Side-chain replacements in a nanobody against GemA

A tryptophan on a helix of the GemA protein was the most distinctive residue of this binding site, a mostly helical surface where leucines, alanines and a tyrosine lay among charged and polar side chains. The binder was a nanobody. All structures and outcomes here were computed rather than measured, and they could be mistaken.

GemA target sequence: MTPKQIALIKVAKRQLGLTDDQYRALLLWAGGVESAKDLDAAGFERVMGYLTRLGFKSDWSKRTFGNRPGMASPKQVDLIRDLWRDYSGADDDAALGRWLERSYGVSSLRFLDAPAAQKAITGLRAMTRRKVARTA

Starting nanobody sequence: QVQLQESGGGLVQPGGSLRLSCAASGSTISSNFVGWYRQAPGKQREPVAISGSGLPPDYAEPVKGRFTISRDNAQNKVYLQMNSLKPEDTAVYYCWLYDTATSRASWGQGTQVTVSS

Computed backbone of the complex, before any changes:
């Protein structure tokens, strides 16, 4: 097992909110080991398969899209998702995509460039401020 | 100290069904992880089905949709319903328990399942 593979399993444990008992049982069940460092290649694939069936998403860049020149940065993508959740009450990518298309002409955060991402951040903050002032 | 005793194995024709049972003593199944492994001749023991506290049941791909794990907490028993059996399901089936209080796994003695025309 490489350090990267061990770290990935530990990230999955944290992301899924597994208790220590659930994590140890999973390692023994699917991996045949008591510690992730002792997994062989077949055990690693079985453990990762189980984690994926439980809902683990192994690549945070799918959520933030990574560093892409000229496009919204990972920080901008994360902030837009947070501001949308605060405004709308839900972490709903489809609803966010519909708002982006109406407001900025793109159907997804993936297609938002860096200048448009800054405008979206400013706009969402203003929308949330108006919503709070209306309900205050 | 944990003891697991399987029953319900036997000879069955392809397409048939069997229900394996596992009686546990020395530990309760309600708060623990329970499951079934199998070992075919000349092969390594492999996972089949697991049921665990707070997690959904999980199945090995070859048995998904045909096998169902269940438990009776009051009788402290674990079951494996095996439907649409195939010759490749022929193996010794082992009950397995992970005791969360001791962090130790235990195995049963195994029960033979033979699927043959």

Numbering is sequential along each chain and follows no antibody scheme. At the start, binder residues Y37, P47, I50 and W96 surrounded the tryptophan, target W29, while binder F33, Y98 and T100 covered the helix from target D21 to L28. Each variant was compared with the parent sequence, meaning the best design up to that point.

The variant carrying F33L and S103A seemed, in the prediction, to bind less strongly than the parent sequence. In CDR1, F33 had rested against target D21, Q22 and A25, whereas leucine reached only A25. In CDR3, alanine gave up the serine's faint contact with target R24. Poorer coverage of the helix was a plausible cause, although the replacements were not separated. Neither was kept.

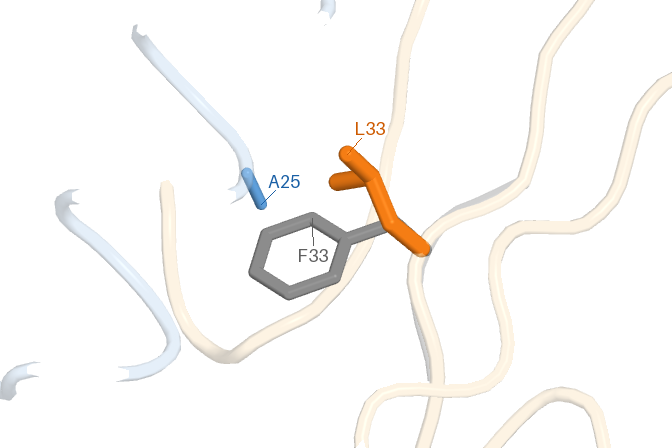
Binder F33L is shown by target A25, with the old binder overlaid on the new pose, the old side chain gray, the new one orange and the target blue. Throughout, dashed lines are the polar contacts of just the one model drawn; some don't hold up in repeat predictions, and the text doesn't count them.

The predicted effect of T100N with S103F on binding was detrimental. Asparagine lay against target D21 as threonine had, and phenylalanine settled onto target R24, which serine had only grazed. These CDR3 contacts did not explain the decline, and the starting design remained the parent sequence.

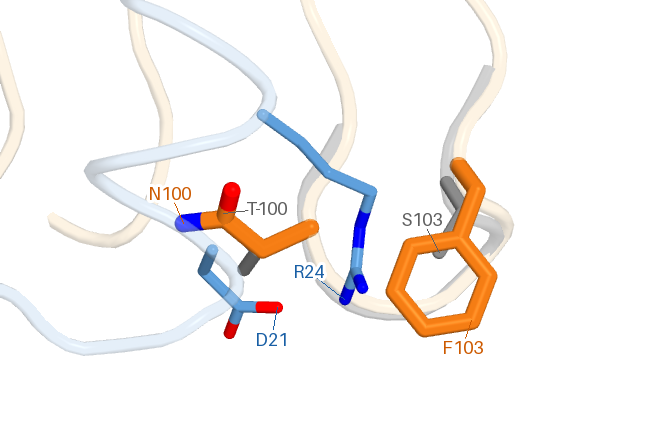
Binder T100N and S103F are shown with target D21 and R24, with the old binder overlaid on the new pose.

For G35A with G52L, the computed call was better. Position 35 in CDR1 only brushed target W29 before and after, but in CDR2 the new leucine reached target Y50, where glycine had made no lasting contact. Binder L55 also met target L18, the backbone of binder P56 formed a hydrogen bond to Y50, and binder W96 shifted from target W29 to A25. Binder Y37 lost its bond to the W29 backbone, and binder I50 left Y50. Filling space beside an aromatic ring with leucine may have helped, but the credit belonged to the pair, and both were carried forward.

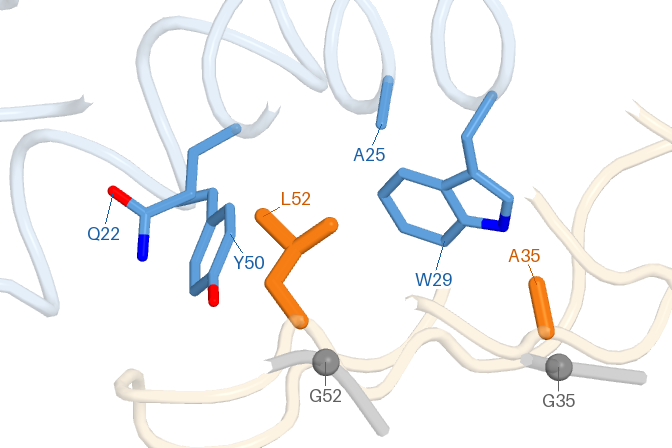
Binder G52L and G35A are shown with target Q22, A25, W29 and Y50.

Here is what S103D did to this binder: it lowered the predicted affinity. In the new parent sequence, S103 formed a hydrogen bond to target D21. Aspartate made a salt bridge with target R24 but brought a negative charge close to D21, and binder Y98 also lost its hydrogen bond to D21. Repulsion and lost bonding probably outweighed the salt bridge, so serine stayed.

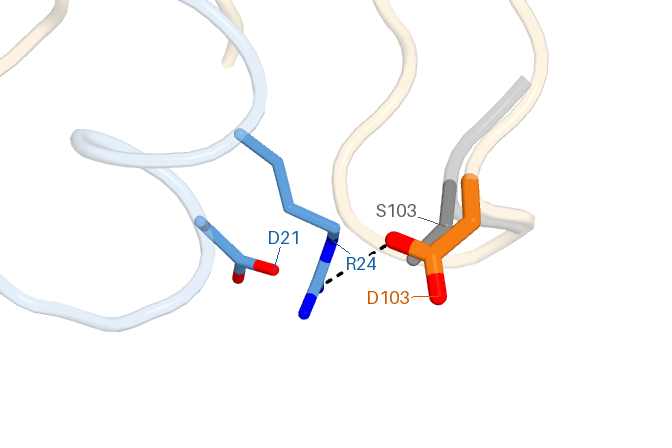
Binder S103D is shown with target D21 and R24, with the old binder overlaid on the new pose.

When T100H was modeled, the complex was greatly destabilized. Histidine still leaned on target D21, as threonine had, but the hydrogen bond from binder S103 to D21 disappeared. The bulkier ring may have disturbed the loop, though the contacts hardly accounted for so large a drop. Threonine was retained.

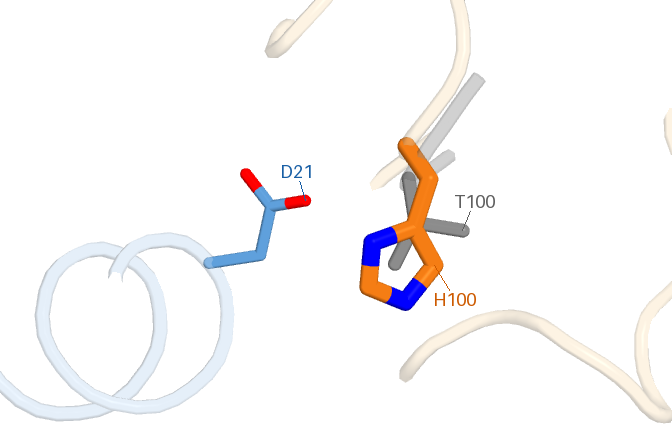
Binder T100H is shown beside target D21.

With P56L, predicted binding came out weaker than for the parent sequence. The backbone at this CDR2 position kept its hydrogen bond to target Y50, but leucine lost the proline's contact with target L54. Binder I50 regained contact with Y50, which did not compensate. Proline stayed, its ring perhaps both fitting against L54 and holding the loop in shape.

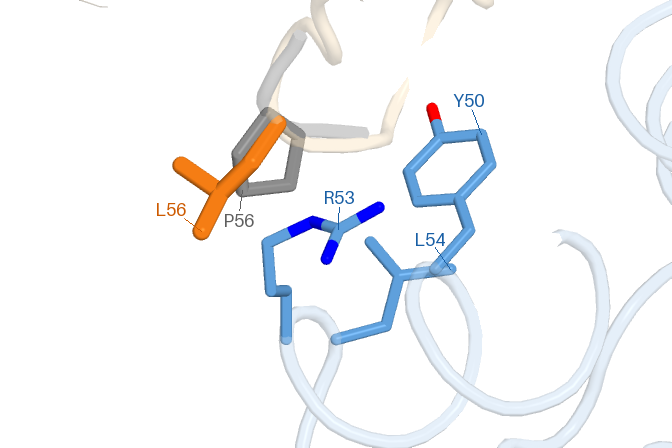
Binder P56L is shown with target Y50, R53 and L54.

The F33H variant seemed, as modeled, to bind more strongly than the parent sequence. Histidine preserved the phenylalanine's contacts with target D21, Q22 and A25 and added a hydrogen bond to D21. Elsewhere, binder A35 closed onto target W29, the backbone of binder A49 bonded to W29, and binder L52 reached A25. Binder Y98 and S103 lost their bonds to D21, and Y98 left target R24. A compact ring able to donate a hydrogen bond probably suited this spot beside a carboxylate. F33H joined the parent sequence.

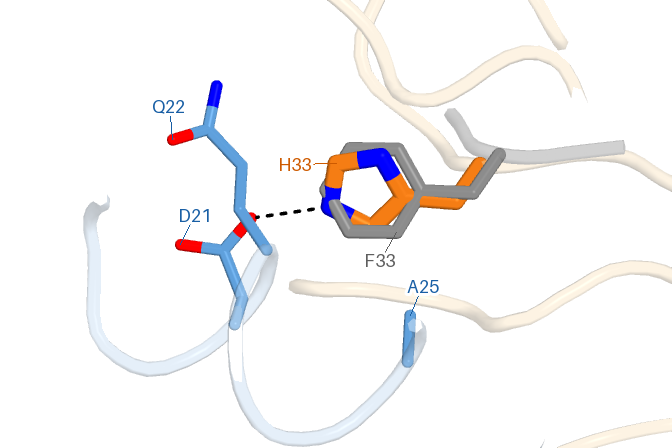
Binder F33H is shown with target D21, Q22 and A25.

The computed effect of H33Y on binding was strongly detrimental. Tyrosine covered the same target residues, but its hydrogen bond went to the backbone of Q22 instead of to D21. The bond from binder A49 to target W29 was lost, as was the contact of binder L52 with target A25. New bonds from binder Y98 to target D21 and R24, and a contact between binder L55 and target L54, did not make up for this. The longer side chain may have shifted the binder's seating, and histidine was kept.

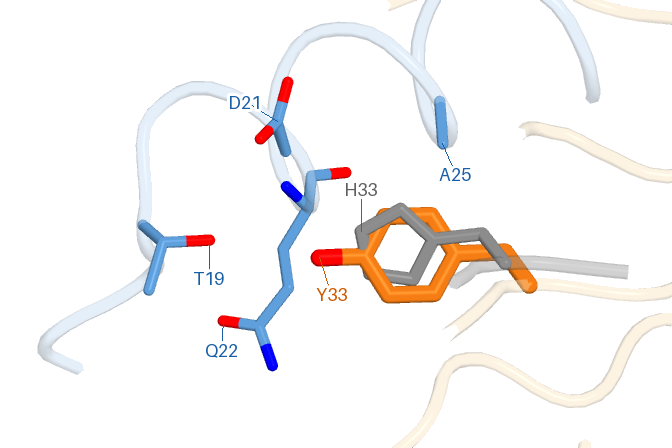
Binder H33Y is shown with target T19, D21, Q22 and A25.

For D58G, the predicted call was better. This CDR2 aspartate had lain against target Y50 and formed a salt bridge with target R53. Glycine only skimmed target W29 and Y50, while binder L52 gained contact with target Q22. The contacts alone did not explain the gain. One possibility was that stripping water from a carboxylate beside an aromatic surface had cost more than the salt bridge repaid. D58G was carried forward.

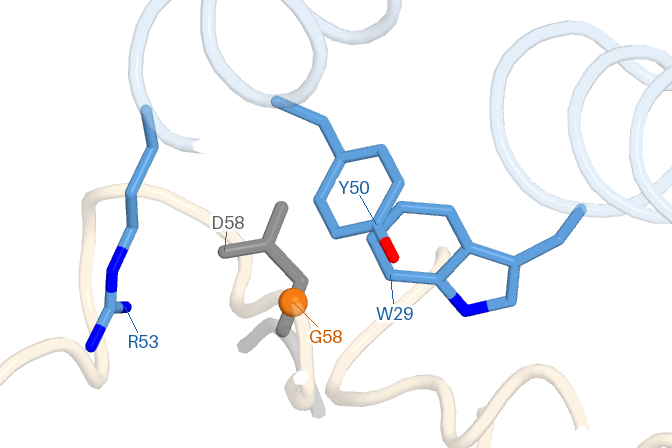
Binder D58G is shown with target W29, Y50 and R53.

What Y98E did to this binder was to lower its predicted affinity sharply. The CDR3 tyrosine had stretched across target D21, A25 and L28. The glutamate variant could not be placed reliably on the target, so its contacts were unknown. An acid would presumably have been a poor match for both the negative D21 and the nonpolar A25 and L28. The replacement was dropped.

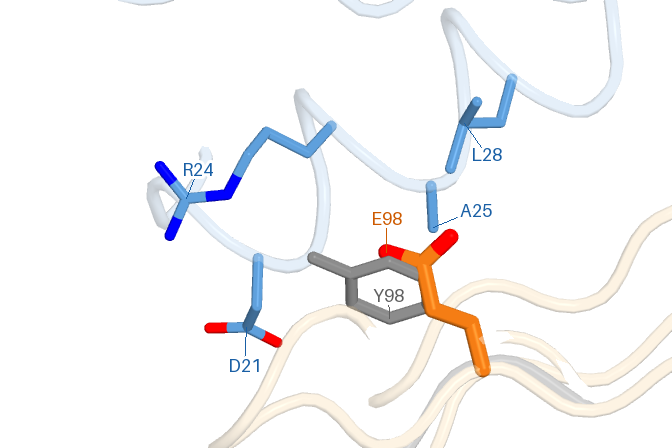
Binder Y98E is shown with target D21, R24, A25 and L28, with the variant overlaid on the earlier design's pose.

When P57I and Y98V were modeled together, the complex was severely destabilized. In CDR2, P57 had scarcely met target Y50, and isoleucine gained a backbone hydrogen bond to target R53. Valine, however, held none of the tyrosine's contacts with target D21, A25 and L28, and binder L52 slipped off target Q22. Losing the ring's reach was a likely cause, though P57I could have contributed. Both were discarded.

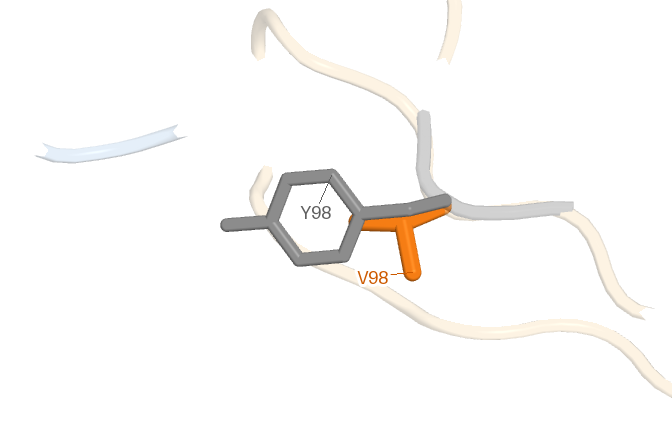
Binder Y98V is shown with the old binder overlaid on the new pose and no target residue near enough to draw.

With H33L, computed binding came out weaker than for the parent sequence. Leucine still touched target D21 and A25 but lost Q22 and the hydrogen bond to D21. Binder L52 also left A25, and binder L55 left target L18. New bonds from the binder's P57 backbone to target R53 and from binder Y98 to D21 did not rescue it. This suggested that nonpolar bulk alone was insufficient here, and H33 remained.

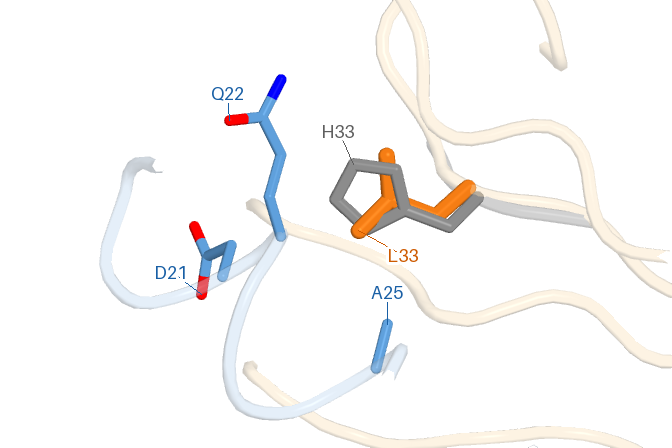
Binder H33L is shown with target D21, Q22 and A25.

The Y98F variant seemed, by prediction, to bind about as strongly as the parent sequence. Phenylalanine spanned target D21, A25 and L28 just as tyrosine had. Set beside the glutamate and valine variants, this implied that the aromatic ring mattered and the hydroxyl added little. With no clear gain, tyrosine stayed.

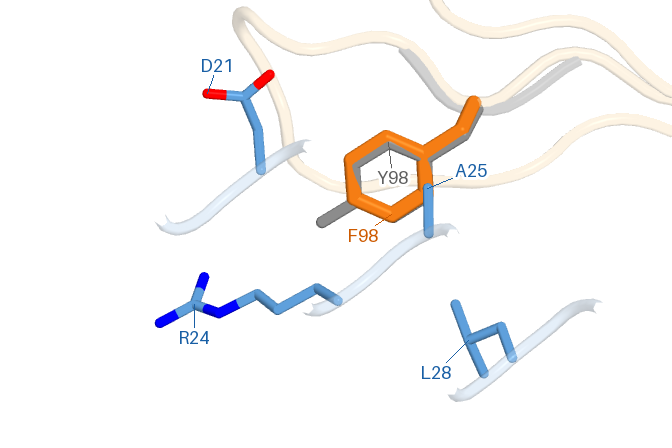
Binder Y98F is shown with target D21, R24, A25 and L28.

The modeled effect of H33Y with G58F on binding was detrimental. Where glycine had made only glancing contact, phenylalanine spread over target W29, G49, Y50 and R53. Tyrosine again traded the bond to target D21 for one to the Q22 backbone, and binder L52 lost target Q22 and A25. Binder Y98 and S103 bonded to D21, and Y98 met target R24. Since H33Y alone had fared badly in an earlier parent sequence, it was the likelier liability, leaving the value of G58F unresolved. Neither was kept.

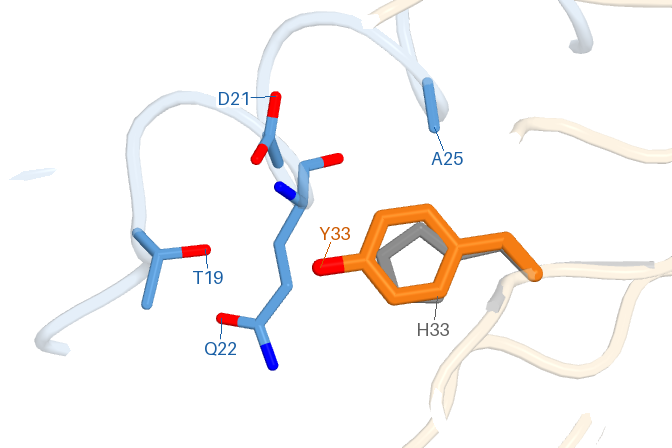
Binder H33Y is shown with target T19, D21, Q22 and A25, with the old binder overlaid on the new pose.

For A35S with L55T, the computed call was worse. Serine sat against target W29 as alanine had. In CDR2, threonine gained a hydrogen bond to target Y50 but abandoned the leucine's contacts with target L18 and Q22. Both replacements put a hydroxyl where a nonpolar side chain had met the target, so either could have been costly. The parent sequence was unchanged.

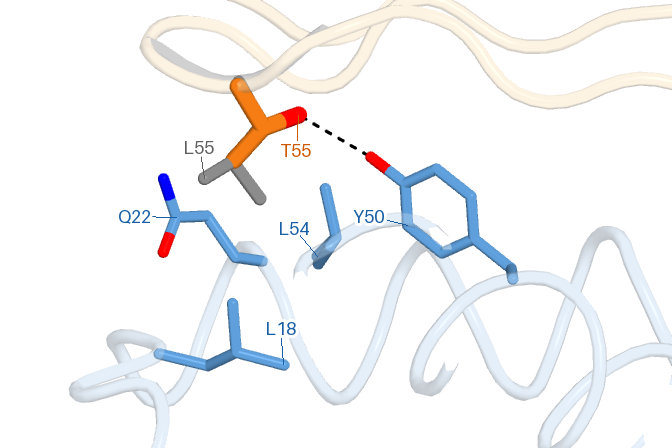
Binder L55T is shown with target L18, Q22, Y50 and L54.

The best design overall combined F33H, G35A, G52L and D58G. It was predicted to bind far better than the starting nanobody, and its interface was modeled with confidence.

Final nanobody sequence: QVQLQESGGGLVQPGGSLRLSCAASGSTISSNHVAWYRQAPGKQREPVAISLSGLPPGYAEPVKGRFTISRDNAQNKVYLQMNSLKPEDTAVYYCWLYDTATSRASWGQGTQVTVSS

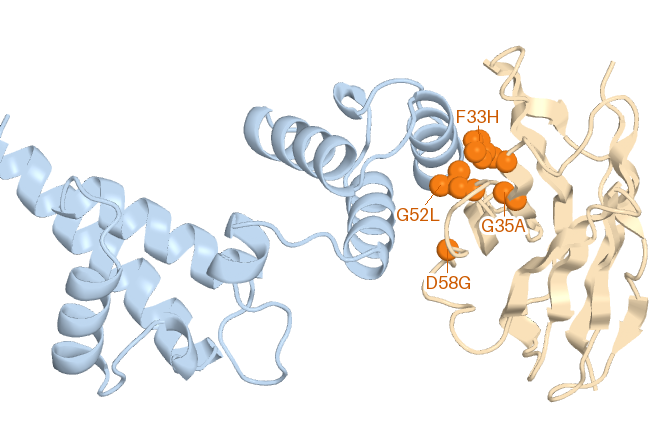
The whole final complex is shown with the target pale blue, the binder pale orange and the side chains changed by F33H, G35A, G52L and D58G as orange spheres.

The predictions favored a binder that enclosed target W29 with A35, Y37, P47 and I50, supported by a backbone hydrogen bond from A49. They also favored nonpolar CDR2 side chains, with L52 against target Q22, A25 and Y50, L55 against target L18 and Q22, and P56 against target L54. Around target D21, the preferred binder residues were a hydrogen-bonding histidine at 33, an aromatic ring at 98, and the small polar T100 and S103. The choices to avoid were leucine or tyrosine at binder position 33, leucine at 56, histidine at 100, and loss of the ring at 98. Acidic side chains at 58, 98 and 103 were also disfavored, even where they formed a salt bridge with a target arginine.